# Tuning an antibody Fv against a DUF882 domain-containing protein

The starting design is an antibody Fv that spreads its loops across a DUF882 domain-containing protein, possibly one domain of a longer chain.

Target sequence: MQLSPHFSLAEMTASDTAHRIGDANQPGPVEIAALKTLCERVLEPIRAHFGQPVHVNSGYRSPGTNAAVGSADTSQHRRGEAADIEIAGVSNAVLARWIRDHLVFDQLILEAHHAGDPNSGWVHVSFRQGRARKSVLTMTLGSHGARYAAGINP

Starting design: VH: QVHLVQSGAEVKEPGSSVTVSCKASGGSFGIDAFSWVRQAPGQGLEWMGGIIPFEDAITSAQRFQGRVTFTADESTTTVYMDLSSLRSDDTAVYYCARKEQKFEPYKRVYTGNYFDSWGQGTLVTVSS VL: EIVMTQSPATLSLSSGERATLSCRASRSILILLAWYQQKPGQAPRLLIYDASTLETGFSARFAGSGSGTEFTLTISSLQSEDSAIYYCQQGYSSSSLTFGQGTKVEIK

A model of the two together, with the target as the first chain:
Amino acid sequence: MQLSPHFSLAEMTASDTAHRIGDANQPGPVEIAALKTLCERVLEPIRAHFGQPVHVNSGYRSPGTNAAVGSADTSQHRRGEAADIEIAGVSNAVLARWIRDHLVFDQLILEAHHAGDPNSGWVHVSFRQGRARKSVLTMTLGSHGARYAAGINP
Amino acid sequence: QVHLVQSGAEVKEPGSSVTVSCKASGGSFGIDAFSWVRQAPGQGLEWMGGIIPFEDAITSAQRFQGRVTFTADESTTTVYMDLSSLRSDDTAVYYCARKEQKFEPYKRVYTGNYFDSWGQGTLVTVSS
Amino acid sequence: EIVMTQSPATLSLSSGERATLSCRASRSILILLAWYQQKPGQAPRLLIYDASTLETGFSARFAGSGSGTEFTLTISSLQSEDSAIYYCQQGYSSSSLTFGQGTKVEIK
Repeated sequence: MQLSPHFSLAEMTASDTAHRIGDANQPGPVEIAALKTLCERVLEPIRAHFGQPVHVNSGYRSPGTNAAVGSADTSQHRRGEAADIEIAGVSNAVLARWIRDHLVFDQLILEAHHAGDPNSGWVHVSFRQGRARKSVLTMTLGSHGARYAAGINP
Repeated sequence: QVHLVQSGAEVKEPGSSVTVSCKASGGSFGIDAFSWVRQAPGQGLEWMGGIIPFEDAITSAQRFQGRVTFTADESTTTVYMDLSSLRSDDTAVYYCARKEQKFEPYKRVYTGNYFDSWGQGTLVTVSS
Repeated sequence: EIVMTQSPATLSLSSGERATLSCRASRSILILLAWYQQKPGQAPRLLIYDASTLETGFSARFAGSGSGTEFTLTISSLQSEDSAIYYCQQGYSSSSLTFGQGTKVEIK
């Protein structure tokens, strides 16, 4: 099932974690509608701008899959509102800055970033119809655990 | 090695409140999930809820909603459980427990909803 | 809420025997099950997670199996230090974690 010209339901629900735990990772109609909106409003513009396929590391997460990755039940992945993405040949910081400056979104996080490794981590982006917080964060991993800071500061 | 050290035993009257603290050393305080589990004398384990400090993600088991509050202080790496309107059947050992979060450069690998570290327990006695 | 039911309540065996503990979930939890060992006066210790993965620091005499609604903990050759209460716990529902009522294992 195509959600948008370049994004399918299959890729937005694909998960190595879901496979490992035996979870079908199937969204309901509400989550599918949210995924379509995310693809149309966020992912397609990203793909159009960079001219390259967007790799979706994680999209929708069912309760079991979300529990297995240790994320809160309130995660927007649970609702089909979020995706973790990367683009080959584009650093995650460049990708995140472009989204920050050009798109309407609810939350944007440069996740699991390690200084000095532009290929580390991923970009988390979410969209919710009727709520655009435009929250921008960087999460870095260090010896004292995760640290979140406002903005994109590679 | 993560170590969880809890506050000392307490004796309380019915209708009062109690606060149990749990200081974490080691680990990734901000992103680790902390839960509270209690055990009445001679009984099994009962999950009460928990907190992920940085995400401000708080969950309480339905039977404790309205009576329990979970908070965290990142500066002291301490989590707290406040239980109000105490009654005699709240007499139990209260454990804090942690679930470690793990990451690789490109994805979250595995964390699960299991408790790999436990505090020593805090006995709370509610007089009858 | 997902109800976890353990059997038997008490398992009394001789040293060296094979112990088999059962845990049943009221609905499928996939493989998202943990086992804990608790000795008198101590906090529980994580023994097995994801149904079958043994935690570091435990003997290979402990083995977990199962998926869906039926799970088993096996101790292949019971030792005196294995006397404890064993709890299963589902990790499927992040907002409503639940434990079984426990199985006490004791040496005759």

H: and L: mark heavy- and light-chain residues, and target residues have no prefix. Numbering is sequential along each chain, not an antibody scheme.

CDR-H3 lies at the centre, setting H:Phe103 against Trp122, Met139 and Leu141 and hydrogen-bonding to the backbone from Ala68 to Gly70. CDR-H1 and CDR-H2 reach Gly145 to Tyr148. The light chain covers Ile21 and Gly64, and L:Asp50 forms a salt bridge with Arg20.

Every structure and binding outcome here comes from computation, not measurement. Each trial is made on the best design so far, the template, and its changes are dropped unless it beats that template.

## Trial 1

H:Tyr110 grazes Arg20 and Ala68, L:Leu30 covers Ile21 to Asp23, and L:Ser94 brushes Ala67, Ser71 and Asp73. What does H:Y110S + L:L30I + L:S94R do?

It is predicted to impair binding. The complex cannot be placed reliably, so the cause is unclear.

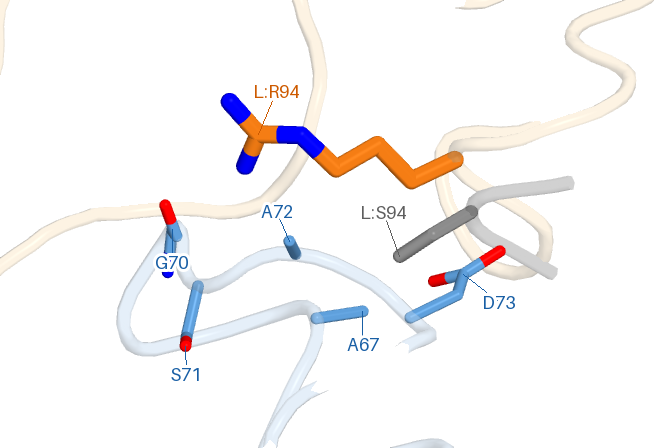
L:S94R near Ala67, Ser71 and Asp73, with the old side chain gray, the new one orange and target residues blue. Throughout, dashed lines are the polar contacts of just the one model drawn; the text follows the consensus of the predictions, so the two can differ.

## Trial 2

In CDR-H3, H:Glu104 and H:Lys107 skim Trp122, while H:Pro105 makes no lasting contact. How does H:E104V + H:P105D + H:K107R fare?

Predicted binding is much weaker, with no dependable pose. Three closely spaced changes may together reshape the loop around H:Phe103.

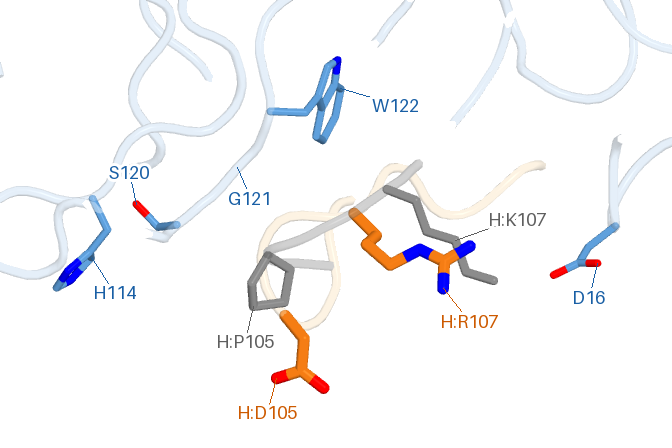
H:K107R and H:P105D near Ser120, Gly121 and Trp122.

## Trial 3

H:Ile31 rests on Ala146, H:Tyr106 on Ser120, H:Arg108 on Val69 and L:Tyr92 on Gly64. What follows from H:I31M + H:Y106T + H:R108Y + L:Y92N?

This is a far poorer predicted binder, and its placement is uncertain. Replacing two aromatic rings with small polar groups plausibly costs packing surface.

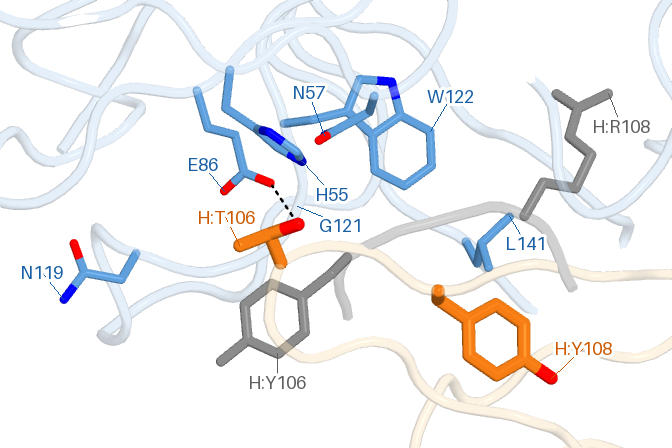
H:Y106T and H:R108Y near Glu86, Trp122 and Leu141.

## Trial 4

H:Tyr106 lies against Ser120, and L:Leu30 against Ile21 to Asp23. What is the effect of H:Y106F + L:L30V?

Predicted binding falls sharply, and no reliable pose emerges. The missing hydroxyl, the shorter aliphatic side chain or both could be responsible.

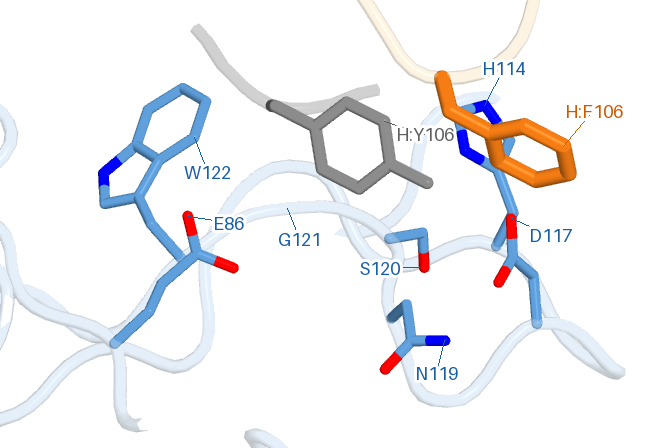
H:Y106F, laid onto the template's pose, near His114 and Ser120.

## Trial 5

Those two residues change again, along with L:Ile31, which touches Ile21. How does H:Y106S + L:L30N + L:I31T compare?

It is a much poorer predicted binder, without a trustworthy pose. Small polar side chains probably cover nonpolar Ile21 badly, though the lost ring may also count.

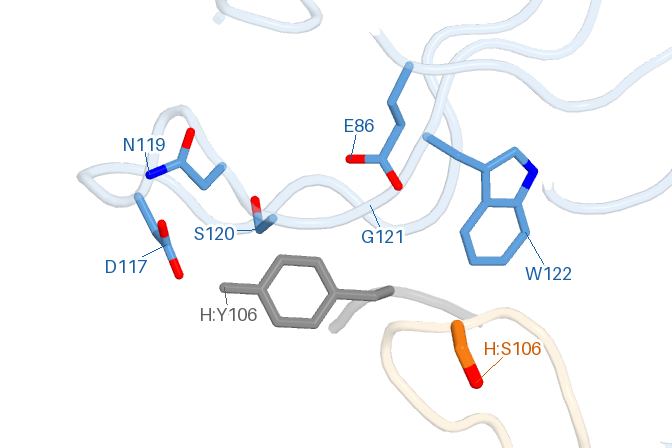
H:Y106S, laid onto the template's pose, near Ser120 and Trp122.

## Trial 6

H:Ser28 sits against Gly145, and L:Gly91 just reaches Ala67. What comes of H:S28T + L:G91S?

Predicted binding is essentially unchanged, and the template stays. Both new residues touch those same partners lightly, suggesting room for small additions but little to gain.

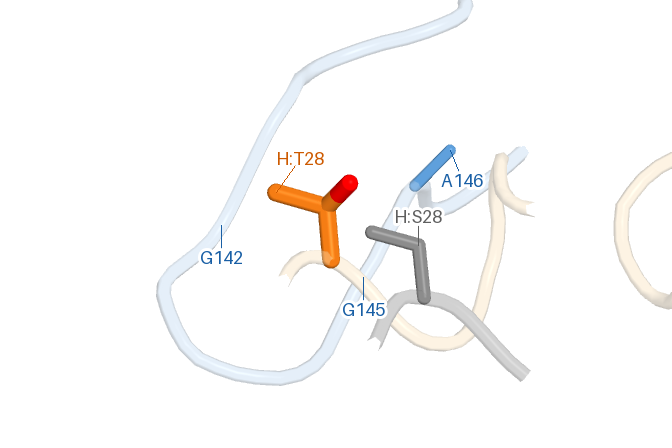
H:S28T beside Gly145 and Ala146.

## Trial 7

H:Ser28 meets Gly145, H:Gly112 shares a backbone hydrogen bond with Ala68, L:Leu32 bridges Ile21 and Gly64, and L:Ser94 skims Ala67, Ser71 and Asp73. What does H:S28D + H:G112E + L:L32H + L:S94N do?

It is predicted to impair binding severely, leaving the pose unresolved. Glutamate may crowd the backbone contact, and histidine may suit the nonpolar patch less than leucine.

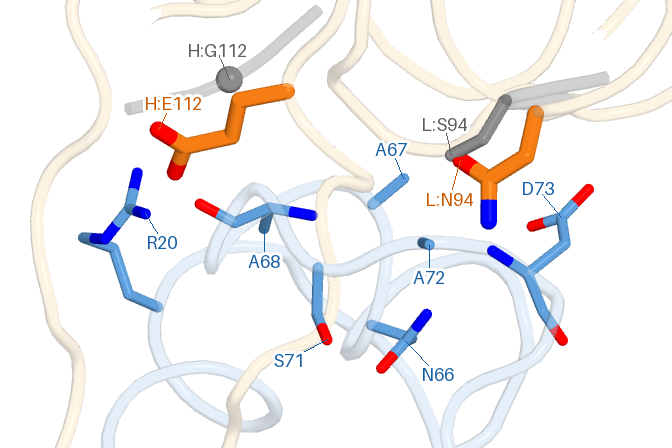
L:S94N and H:G112E, laid onto the template's pose, near Ala67, Ala68 and Asp73.

## Trial 8

H:Phe54 leans on Tyr148, H:Gly112 bonds to Ala68, and L:Ser94 lightly touches Ala67, Ser71 and Asp73. How does H:F54Y + H:G112N + L:S94T fare?

Predicted binding is weaker, with no secure placement. Both replacements of H:Gly112 accompany losses, hinting at a tight fit, but neither is tested alone.

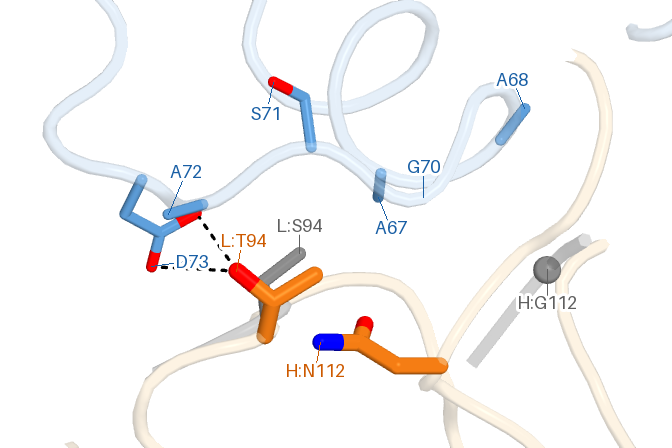
L:S94T and H:G112N near Ala67, Ala68 and Ser71.

## Trial 9

H:Gly30 has no stable contact, H:Lys99 grazes Gly70, H:Asn113 rests on Ala67, and L:Ser95 hydrogen-bonds to Asp73. What follows from H:G30V + H:K99R + H:N113P + L:S95D?

The result is a better predicted binder and becomes the template. H:Arg99 lies against Gly70 and hydrogen-bonds to its backbone, H:Gln101 also packs there, and H:Arg108 bonds to Ser71. H:Val30 brushes Ala146 and H:Pro113 brushes Ala67. A firmer hold on this target loop may outweigh placing L:Asp95 beside the like charge of Asp73.

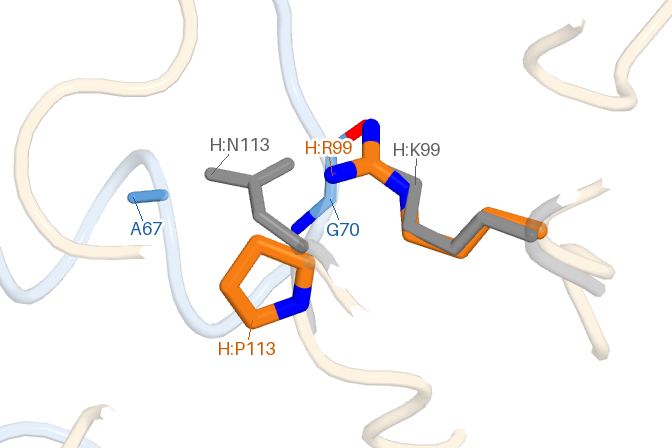
H:K99R and H:N113P beside Ala67 and Gly70.

## Trial 10

H:Ile31 now contacts Ala146 and Tyr148, H:Arg99 holds Gly70, L:Leu30 touches Ile21 and Asp23, and L:Asp95 neighbours Asp73. What does H:I31N + H:R99K + L:L30D + L:D95S do?

Predicted binding is far weaker, and the pose is unreliable. Any relief of repulsion at Asp73 is probably outweighed by losing arginine and two hydrophobic side chains, one replaced by an acid near Asp23.

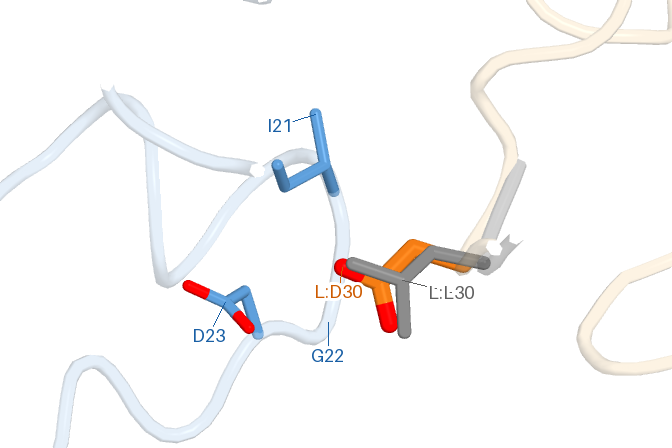
L:L30D beside Ile21, Gly22 and Asp23.

## Trial 11

Neither H:Pro53 in CDR-H2 nor H:Asp116 in CDR-H3 keeps contact with the target. What is the effect of H:P53L + H:D116H?

The pair is predicted to improve binding greatly and is carried forward. Neither new residue engages the target, but H:Glu55 now hydrogen-bonds to Ser71 and packs against Ser71 and Ala72. The H:Gln101 packing on Gly70 and H:Arg108 bond to Ser71 disappear. The benefit looks indirect, perhaps because removing proline lets CDR-H2 resettle.

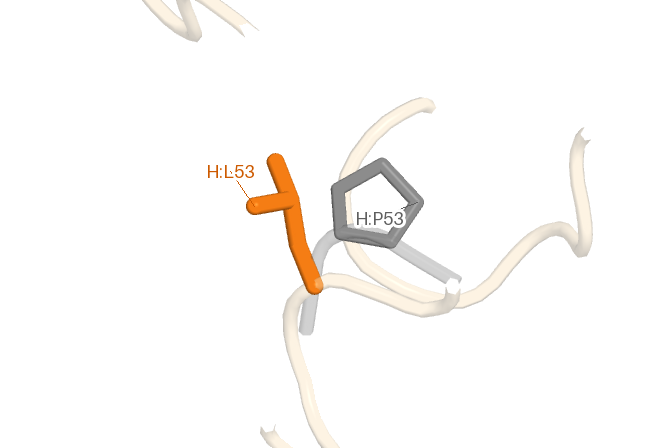
H:P53L, with no target residue close enough to draw.

## Trial 12

H:Val30 rests on Tyr148, while H:Glu55 hydrogen-bonds to Ser71 and the Ala72 backbone. How does H:V30L + H:E55L compare?

It is a far poorer predicted binder. H:Leu30 still meets Tyr148, but H:Leu55 keeps only packing against Ala72. Leucine's side chain cannot hydrogen-bond, which likely explains the loss.

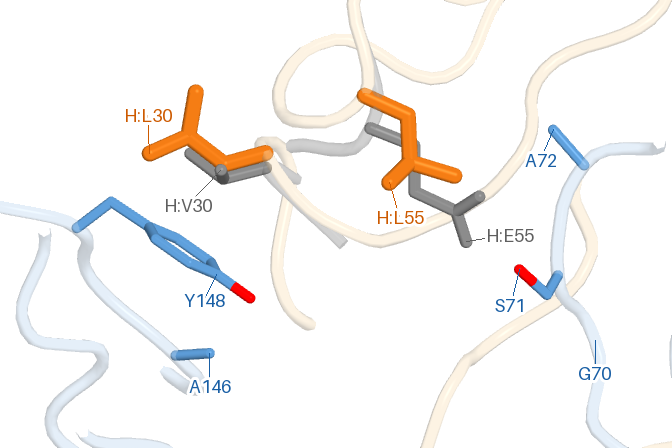
H:E55L and H:V30L near Ser71, Ala72 and Tyr148.

## Trial 13

H:Phe54 nestles against Ile109, Met139 and Tyr148, and L:Ile29 has no consistent contact. What comes of H:F54G + L:I29V?

Predicted binding is weaker. H:Gly54 only grazes Tyr148, and L:Val29 stays clear of the target. New contacts, from H:Tyr110 to Ile21, H:Thr111 to Ala68 and L:Ser94 to Ser71, apparently fail to offset the lost ring or a subtler light-chain effect.

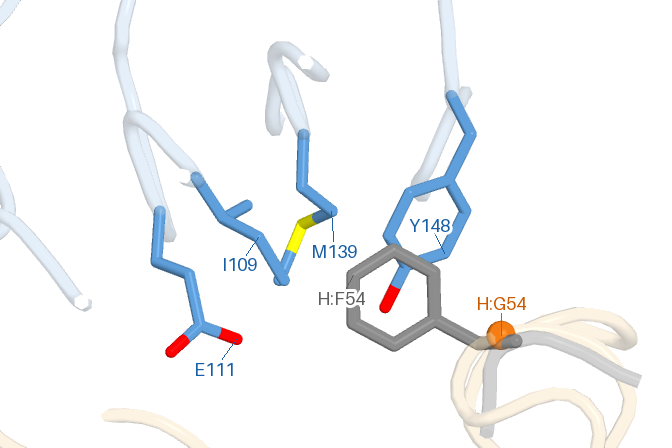
H:F54G near Ile109, Met139 and Tyr148.

## Trial 14

H:Ser28 bonds to the Ala146 backbone, H:Glu55 to Ser71 and Ala72, and H:Arg99 to Gly70, while H:Tyr110 covers Ala68 and Val69. What does H:S28F + H:E55G + H:R99L + H:Y110W do?

It is predicted to impair binding heavily, and no convincing pose remains. Removing three hydrogen-bonding side chains at once is a plausible cause.

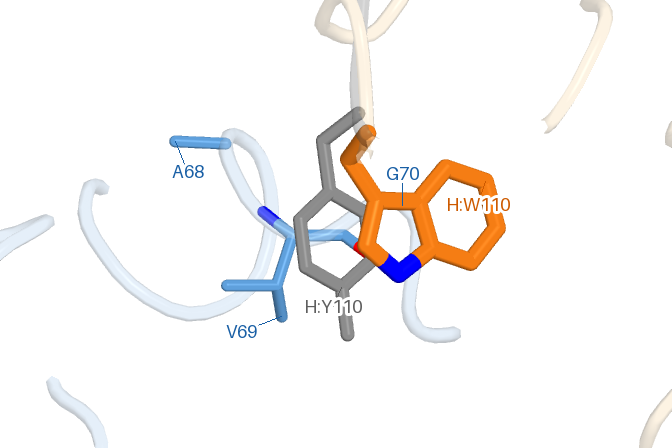
H:Y110W beside Ala68, Val69 and Gly70.

## Trial 15

H:Phe54 again starts against Ile109, Met139 and Tyr148, while H:Pro105 and L:Thr53 lack steady contacts. How does H:F54G + H:P105D + L:T53N fare?

Predicted binding is stronger, making this the template. H:Gly54 brushes Tyr148, and the other two new residues remain out of contact. H:Tyr106 gains packing on His114 and H:Pro113 on Ala68. H:Glu55 loses its packing on Ala72, and the salt bridges from H:Arg108 to Glu111 and L:Asp50 to Arg20 vanish.

Replacing proline may let CDR-H3 settle differently. However, H:P105D and H:F54G each appeared in an earlier losing trial, so their value probably depends on context.

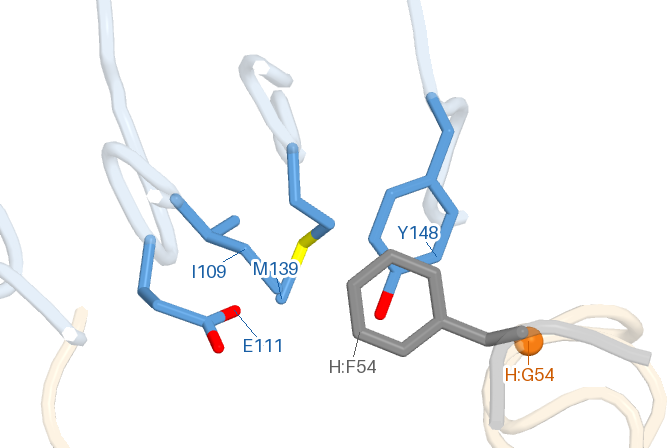
H:F54G near Ile109, Glu111, Met139 and Tyr148.

## Trial 16

H:Gly54 skims Tyr148, H:Glu55 holds Ser71 and Ala72, H:Phe103 fits against Ala112, Trp122 and Leu141, and L:Leu32 spans Ile21 and Gly64. What follows from H:G54E + H:E55D + H:F103W + L:L32F?

This is a much poorer predicted binder that cannot be positioned with confidence. The larger aromatics may overfill their sites, and aspartate may fall short of Ser71.

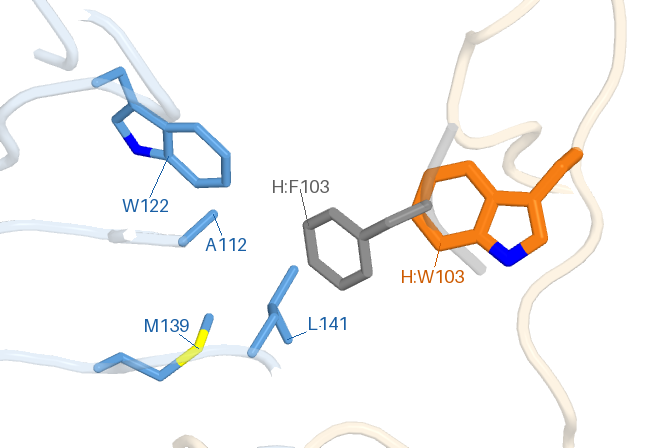
H:F103W, laid onto the template's pose, near Ala112, Trp122 and Leu141.

## Trial 17

H:Glu55 bonds to Ser71 and Ala72, H:Arg108 lies on Trp122 near the like charge of Arg61, and L:Gly91 grazes Ala67. What does H:E55L + H:R108Y + L:G91V do?

Predicted binding drops steeply, and the pose shifts. H:Tyr108 packs against Val69 and Trp122, L:Val91 brushes Ala67, L:Leu32 gains Ala68, and L:Asp50 regains Arg20. But H:Leu55 loses steady contact, as H:Ser28 does with Ala146 and H:Val30 with Tyr148. As in trial 12, losing the glutamate's hydrogen bonds is a likely contributor.

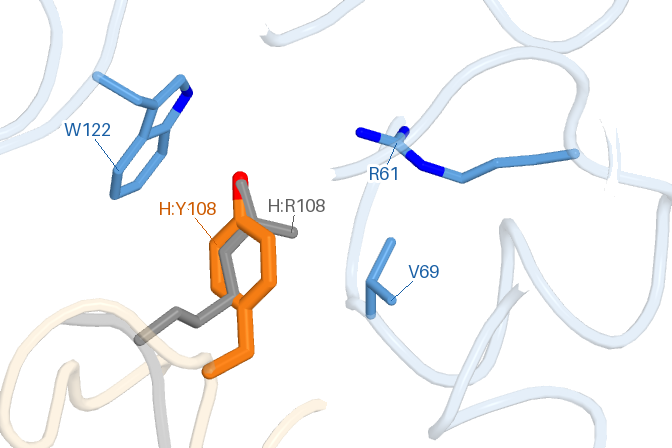
H:R108Y near Arg61, Val69 and Trp122.

## What the target wants

The best design is that of trial 15, which also carries the changes from trials 9 and 11. It is a far better predicted binder than the start, with a confidently modelled interface.

Final design: VH: QVHLVQSGAEVKEPGSSVTVSCKASGGSFVIDAFSWVRQAPGQGLEWMGGIILGEDAITSAQRFQGRVTFTADESTTTVYMDLSSLRSDDTAVYYCARREQKFEDYKRVYTGPYFHSWGQGTLVTVSS VL: EIVMTQSPATLSLSSGERATLSCRASRSILILLAWYQQKPGQAPRLLIYDASNLETGFSARFAGSGSGTEFTLTISSLQSEDSAIYYCQQGYSSDSLTFGQGTKVEIK

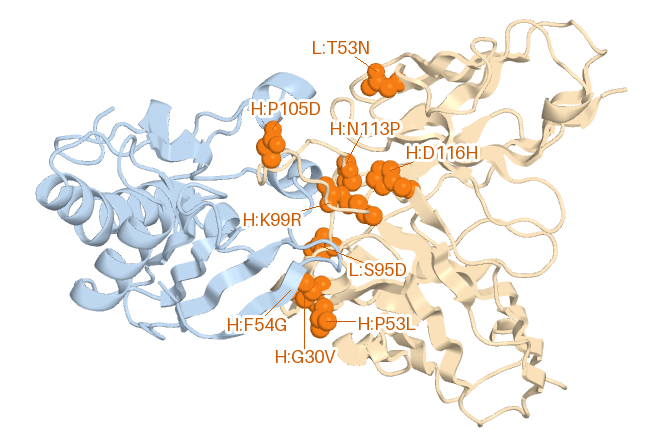
The final complex, with the target pale blue, the binder pale orange and side chains differing from the start as orange spheres.

The predictions favor polar partners for the Gly70 to Ala72 loop: glutamate at H:55 to hydrogen-bond with Ser71 and Ala72, and arginine at H:99 against Gly70. In CDR-H3 they favor H:Phe103 on Trp122 and Leu141, H:Tyr106 packing and hydrogen-bonding at His114, H:Lys107 pairing with Glu86, and H:Tyr110 covering Thr17, Arg20 and Ala68.

On the flanks, aliphatic side chains suit Ile21 (L:Leu30, L:Ile31, L:Leu32) and Ala146 and Tyr148 (H:Val30, H:Ile31), while L:Tyr92 covers Pro63 and Gly64. Positions out of contact also seem to matter, since both prolines replaced in the later gains sit next to contact residues or within contacting loops.

The predictions argue against replacing H:Glu55, shrinking H:Tyr106, putting polar residues on the aliphatic flanks or adding a side chain at H:Gly112. Because every trial combines changes, these preferences remain inferences about individual positions.